Editing a minibinder against thiamine-phosphate synthase

The target was thiamine-phosphate synthase from Sporosarcina, possibly a single domain of it: MRNAEVRKALGLYFVMGTPNTASNGEQETLDILEAALRGGITCFQLREKGENALQGEALVSFAKKCQSLCRQFHIPFIINDDVDLALAINADGVHVGQDDEQAGIVRTRIGPSKWLGVSTHNAEEVQLAQAIGADYVGIGPIYPTTTKLDASAVVGSALIKEIHTAFPDMPIVGIGGISLENFGPALHAGADGIAVISSIASAEDPLAATQTFSESIRAITK

The starting design was a 63-residue minibinder: SSGYLKVDELDEESIAWFLPNARRLLQLMVRTGRKYIFPELWADLIMRYGTEQEREDLRRVLQ

The predicted pose of the binder on its target:
Amino acid sequence: MRNAEVRKALGLYFVMGTPNTASNGEQETLDILEAALRGGITCFQLREKGENALQGEALVSFAKKCQSLCRQFHIPFIINDDVDLALAINADGVHVGQDDEQAGIVRTRIGPSKWLGVSTHNAEEVQLAQAIGADYVGIGPIYPTTTKLDASAVVGSALIKEIHTAFPDMPIVGIGGISLENFGPALHAGADGIAVISSIASAEDPLAATQTFSESIRAITK
Amino acid sequence: SSGYLKVDELDEESIAWFLPNARRLLQLMVRTGRKYIFPELWADLIMRYGTEQEREDLRRVLQ
């Protein structure tokens, strides 16, 4: 049951924070999030990172507003990296990478009921994620992307197929450089969904972009 | 880190959830020889509910 619920939530996974918007402003970010929710995202992750990212009480207040919107649309609200924030506001889950608080420790801190997502780049990392009880893994970058500076080499959708075959019970979301033009291979390789940032957050019309994504994903997963 | 729950504070659902994960992590460390951080709560679960072999393996990997 929980595994199926997680797989559904990965379908169109939206990741954003205020630095991903033109104004770096809270209201613009909330407007984009609401448009994405109306457009059919299935999960939202608040990723508030970067030089001008919100901090402290401003971050807590903003995160609660994002959470309230997600609750109105009945979709999971995930916090990136910041376990303390996620616990403070009772978010639905946390997503961490390999350079963050170690995932086994995070699992213990958030308890068994909150969702834990882990960014992974190879089978060894997925094996550890499974052992510590991650609910899903992110696999990427699938394509070249400017959101990572000197990040891991592109792993492509071939890694998704390898992991899906070796770990059939682990939900997978593909991430990194994914757009309306290139999302198909990740899904065909066995990912449960795709995660996007700029393809929605930087779109001229985020509602229309999200609707098109949702429709296109449904068209090829029939 | 700080704020560790103790085994005596865990409800039955939490024990049933964490114990298999503790076992999987232990088995992974034994099989690969890789050093991962082993949560203190999970070590306590193995010591209390694990088999004698699992307790022996845990002592070895935590050296």

The site spanned two helical stretches of the target, around Gly104 to Arg109 and Glu124 to Ile132, and their adjoining loops. The binder met it with two helices and the loop between them. All binding outcomes described here, like the structures, were computed rather than measured. Each candidate was made by editing the best binder so far, called the parent sequence, and was compared with it.

The first candidate, R31Q, ranked about the same as the parent sequence and was not kept. Arg31, in the binder's first helix, only grazed target Gln127, and glutamine made no lasting contact. The positive charge apparently contributed little.

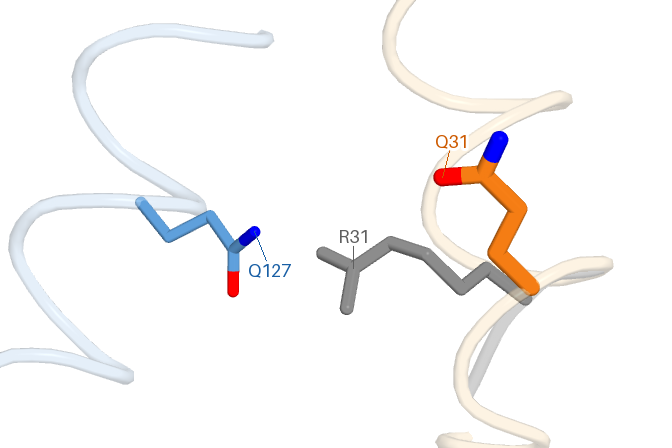
R31Q near target Gln127, with the old side chain in gray, the new one in orange and target residues in blue. In every panel, a dashed line is a polar contact in that particular model; the description keeps to bonds found in a majority of the models.

The edit L28V ranked worse and was dropped. Leu28, in the first helix, had rested against target Gln127 and Leu128, whereas the valine candidate could not be placed reliably. Valine is shorter and less suited to a helix, and either property may have loosened the packing.

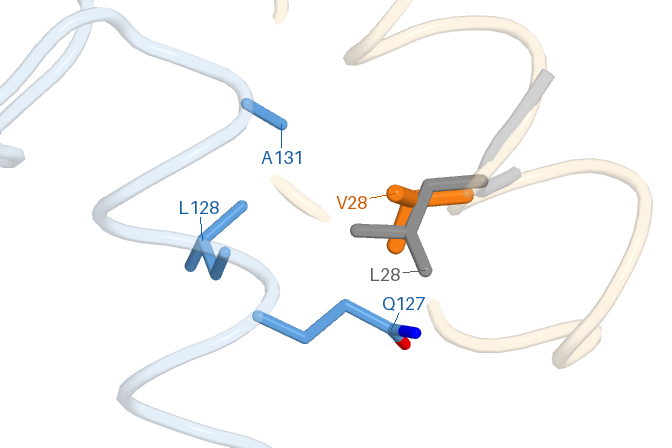
L28V with target Gln127, Leu128 and Ala131.

With W17F, predicted binding was much stronger, and this candidate became the parent sequence. Phenylalanine lay against target Arg107 and Pro112, as tryptophan had, while binder Asn21, a turn along the first helix, gained a hydrogen bond to the backbone of target Ile132. The smaller ring may have let the helix settle more favorably while preserving the aromatic packing.

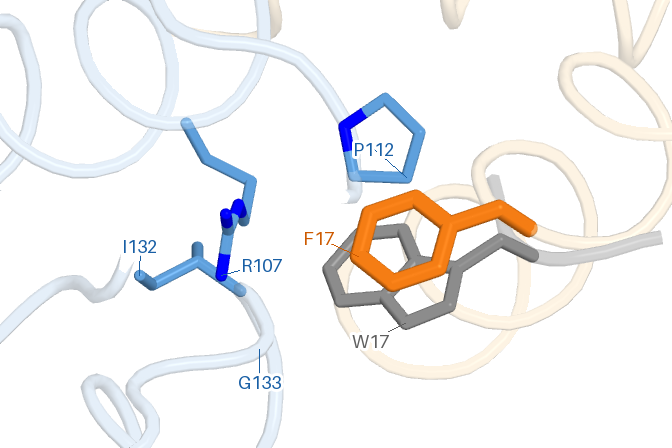
W17F with target Arg107, Pro112, Ile132 and Gly133.

E9D left predicted binding unchanged and was not adopted. The edit shortened an acidic side chain in a binder loop, and neither version held a contact with the target.

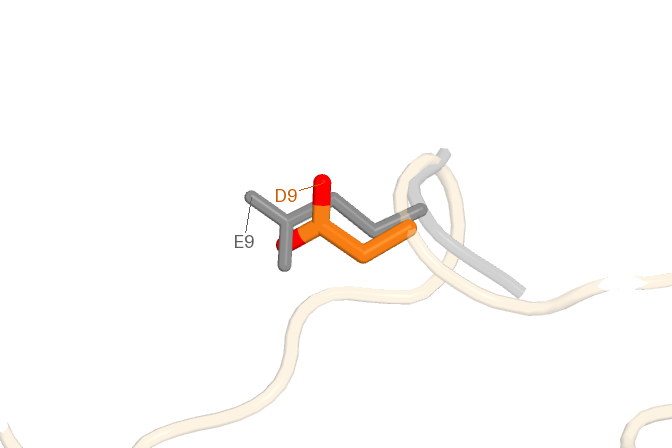
E9D, with no target residue near enough to draw.

The I37M candidate ranked level with the parent sequence and was set aside. Ile37, in the binder's connecting loop, touched target Ile105. The more flexible methionine also reached target Gln102, and binder Tyr36 gained a hydrogen bond to target Glu124, but these additions brought no evident advantage.

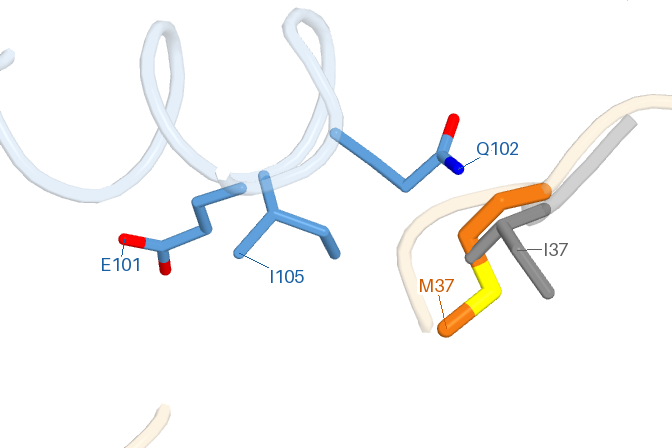
I37M with target Glu101, Gln102 and Ile105.

F18Y made no appreciable difference to the ranking, so Phe18 stayed in the first helix. Its ring covered target Arg107, Thr108 and Gly111. Tyrosine lost the Gly111 contact and formed a hydrogen bond to the Thr108 backbone, which perhaps only repaid the cost of taking its hydroxyl out of water.

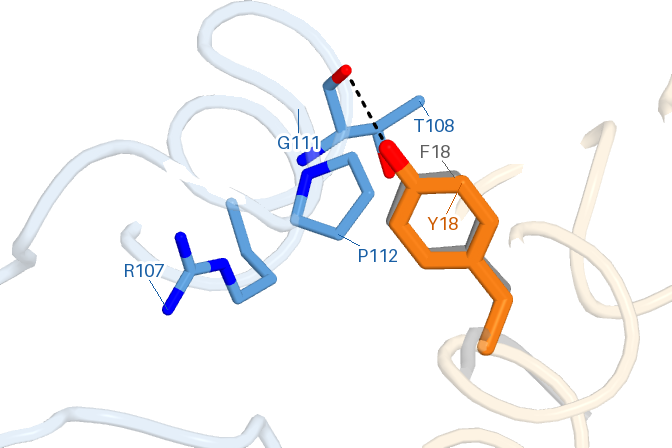
F18Y with target Arg107, Thr108, Gly111 and Pro112.

L25E sharply reduced predicted binding and was rejected. Leu25, in the first helix, had made a hydrophobic contact with target Ile132, and with glutamate there was no dependable bound arrangement. The likely cause was the cost of burying a charge against a nonpolar side chain.

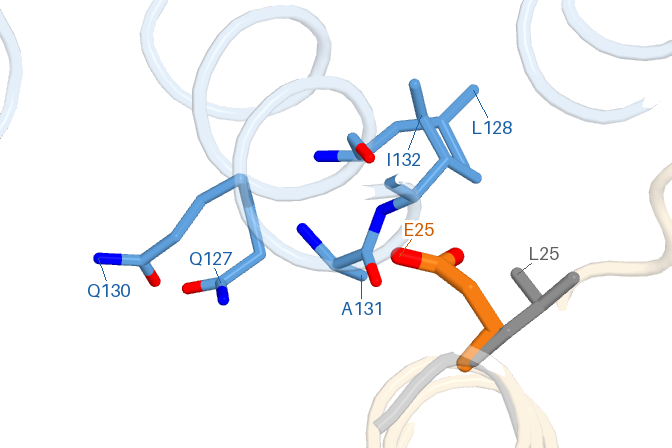
L25E laid onto the parent sequence's pose, with target Gln127, Leu128, Gln130, Ala131 and Ile132.

For S1P, predicted binding was essentially unchanged, and serine was retained. At the binder's amino terminus, Ser1 merely brushed target Arg109 and proline found no stable partner, so there seemed to be little to lose.

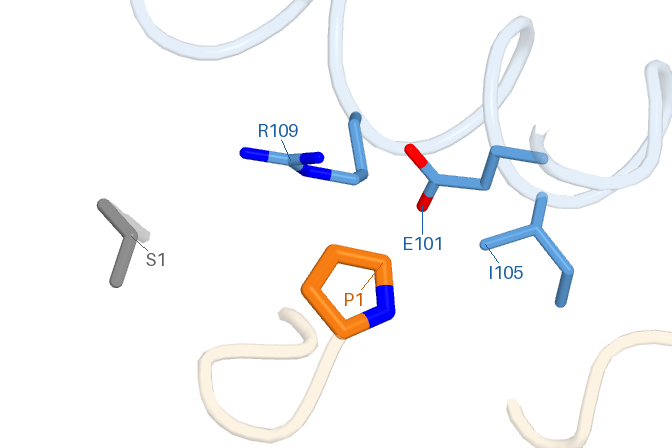
S1P, with the old binder laid onto the new pose beside target Glu101, Ile105 and Arg109.

The Y36F candidate ranked worse and was discarded. Both rings packed from the connecting loop onto target Leu128, so the contacts did not explain the result. The lost hydroxyl may have had a polar role, as its bond to target Glu124 in the I37M candidate suggested.

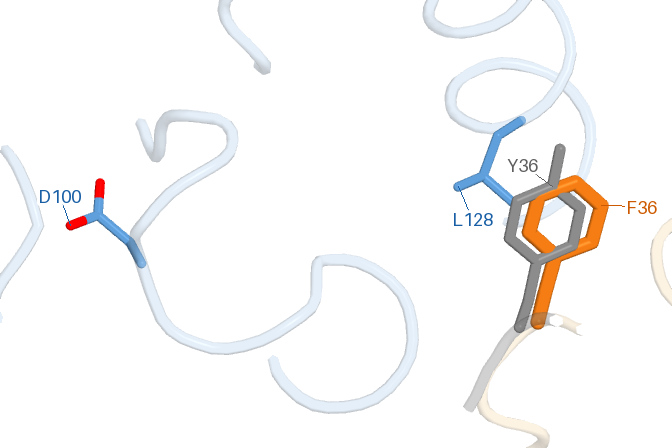
Y36F with target Asp100 and Leu128.

After N21W, predicted binding was far weaker, and the parent sequence stood. Binder Asn21 had both touched target Ile132 and hydrogen-bonded to its backbone. Tryptophan touched target Ile132 and Gly133 without that bond, and binder Arg24 lost its hydrogen bonds to the backbone of target Gln130 and Ala131. The bulky ring probably displaced this part of the first helix.

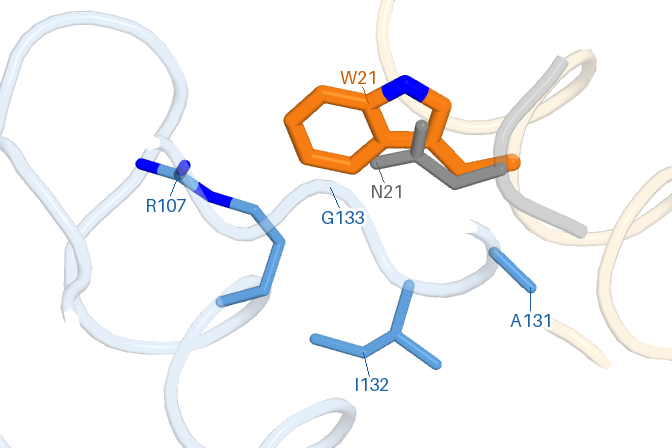
N21W with target Arg107, Ala131, Ile132 and Gly133.

L28Y ranked far worse and was not carried forward. Tyrosine preserved leucine's contacts with target Gln127 and Leu128, adding packing and a hydrogen bond with Glu124. Binder Tyr36 also reached target Gln102 and Ile132, and the backbone of binder Ile37 bonded to that same glutamine. However, binder Asn21 and Arg24 lost their hydrogen bonds to the target backbone, suggesting that the binder had shifted to accommodate the ring. Together with L28V, this implied a position fitted to leucine's size and shape.

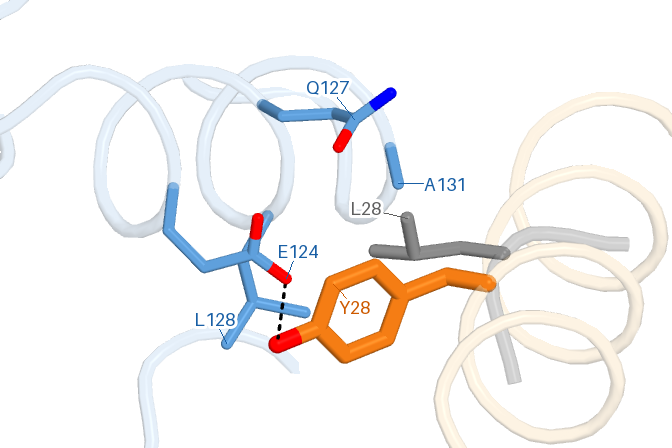
L28Y with target Glu124, Gln127, Leu128 and Ala131.

A candidate combining E9D, Y36L, I37G and W42F ranked worse and was dropped. Binder Asp9 stayed off the interface, Leu36 still met target Leu128, and Gly37 gave up the contact with target Ile105. In the second helix, Trp42 had packed against target Arg107 and Ile132 and hydrogen-bonded to Thr108; phenylalanine simply packed against Thr108 and Ile132. Binder Pro39 gained contact with target Thr108, while binder Asn21 and Arg24 lost their bonds to the target backbone. A looser connecting loop was a plausible cause, but no single edit could be blamed.

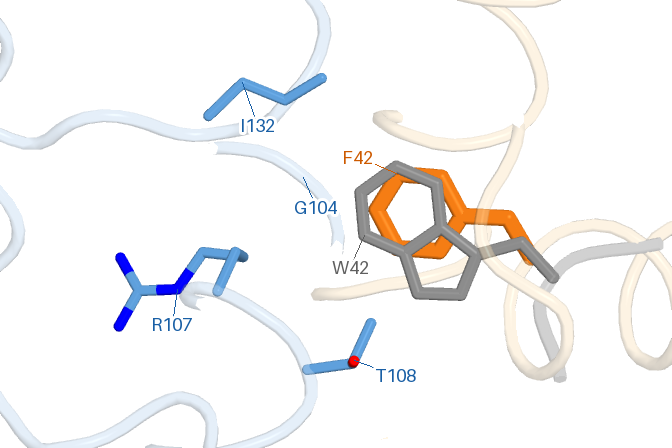
W42F with target Gly104, Arg107, Thr108 and Ile132.

A candidate combining E9D, W42F, L45I and Y49F ranked better, and all four edits entered the parent sequence. Binder Phe42 again exchanged tryptophan's contacts for packing against target Thr108 and Ile132. Binder position 9 and second-helix positions 45 and 49 had no persistent target contact before or after. Elsewhere, binder Arg24 gained packing with target Gln130, binder Leu25 reached target Ala131, and binder Tyr36 hydrogen-bonded to target Glu124.

The bonds from binder Asn21 and Arg24 to the backbone of target Ile132 and Ala131, respectively, were lost, so neither appeared indispensable. The gain could not be assigned to one edit, although the two combinations showed that W42F could belong to either a better or a worse design.

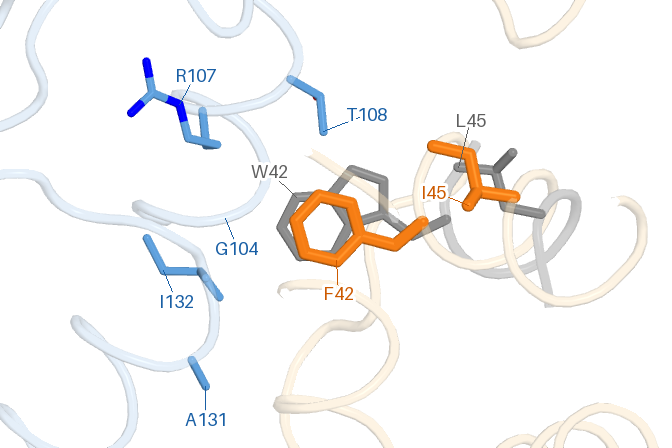
W42F and L45I with target Gly104, Arg107, Thr108, Ala131 and Ile132.

P39W greatly reduced predicted binding and was rejected. Pro39, in the connecting loop, had nestled against target Gly104, Ile105 and Thr108. Tryptophan held none of these contacts, binder Phe18 lost target Thr108 and Gly111, and binder Leu25 lost target Ile132. A glycine on a helix surface allows a close approach, and the large ring probably could not fit where compact proline had.

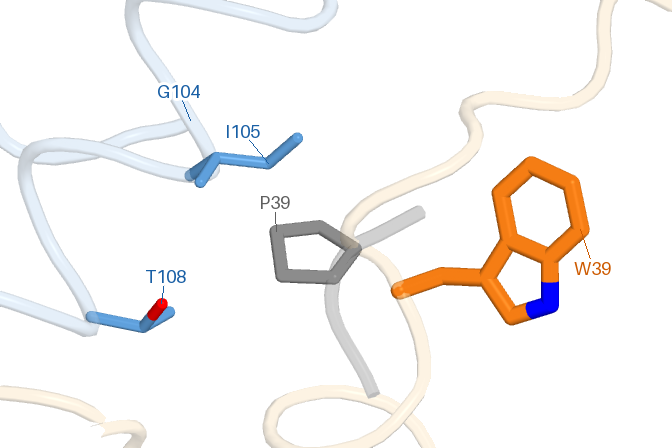
P39W with target Gly104, Ile105 and Thr108.

With R31H, the ranking stayed about level, and arginine remained. Histidine lacked arginine's glancing contact with target Gln127, as glutamine had, again suggesting a peripheral position.

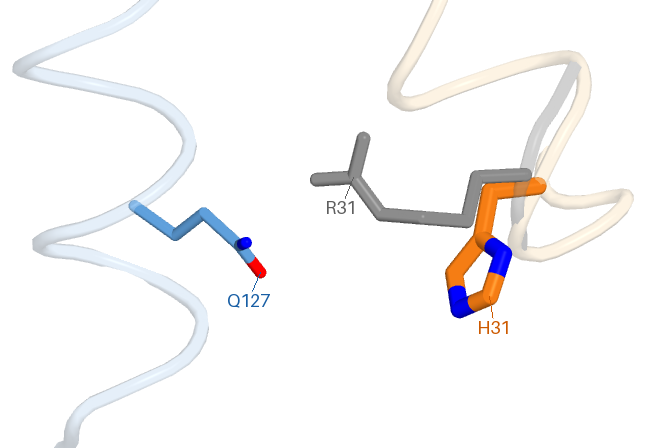
R31H with target Gln127.

P20F improved predicted binding and was kept. Neither residue at this first-helix position engaged the target consistently, so direct contacts offered no explanation. Proline lacks the backbone amide hydrogen used in helical bonding, and replacing it may have steadied the helix carrying binder Phe17, Phe18 and Asn21.

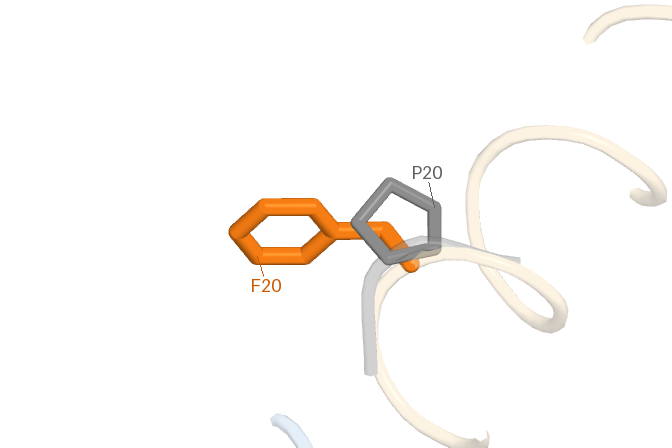
P20F, with no target residue near enough to draw.

The best design overall carried E9D, W17F, P20F, W42F, L45I and Y49F. It ranked far better than the starting design, and its interface was predicted with confidence.

Its sequence was: SSGYLKVDDLDEESIAFFLFNARRLLQLMVRTGRKYIFPELFADIIMRFGTEQEREDLRRVLQ

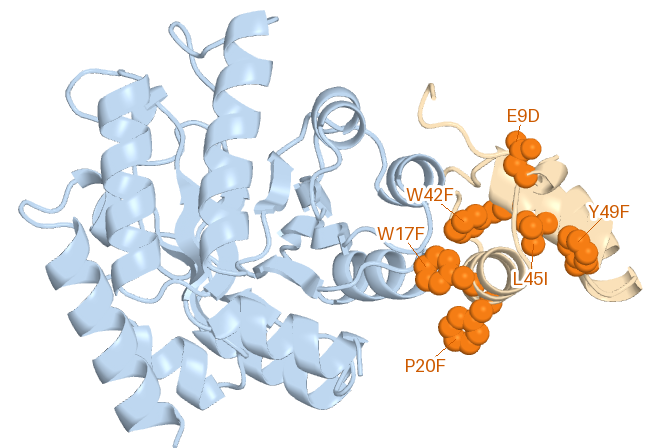
The final complex, with the target in pale blue, the binder in pale orange and side chains that differ from the start as orange spheres.

Against this target, the predictions favored closely fitted, largely hydrophobic side chains. On the binder's first helix, Phe17 and Phe18 covered the target patch from Arg107 to Pro112, with phenylalanine much preferred to tryptophan at 17. Binder Leu25 suited target Ala131 and Ile132, and binder Leu28 suited target Gln127 and Leu128. The binder's small, polar Asn21 finished hydrogen-bonded to the backbone of target Gly133, while its Arg24 lay along target Gln130 and Ala131. Away from direct contact, phenylalanine was favored over proline at binder position 20.

In the connecting loop, the predictions favored tyrosine at 36 against target Leu128, isoleucine or methionine at 37 against target Ile105, and compact proline at 39 against target Gly104. The second helix supplied Leu41 and Phe42 against target Thr108, though Phe42 was tested only alongside other edits. The changes to avoid were large rings at binder positions 21, 28 and 39, a negative charge at 25, valine at 28 and loss of the hydroxyl at 36. Added contacts alone did not ensure stronger predicted binding.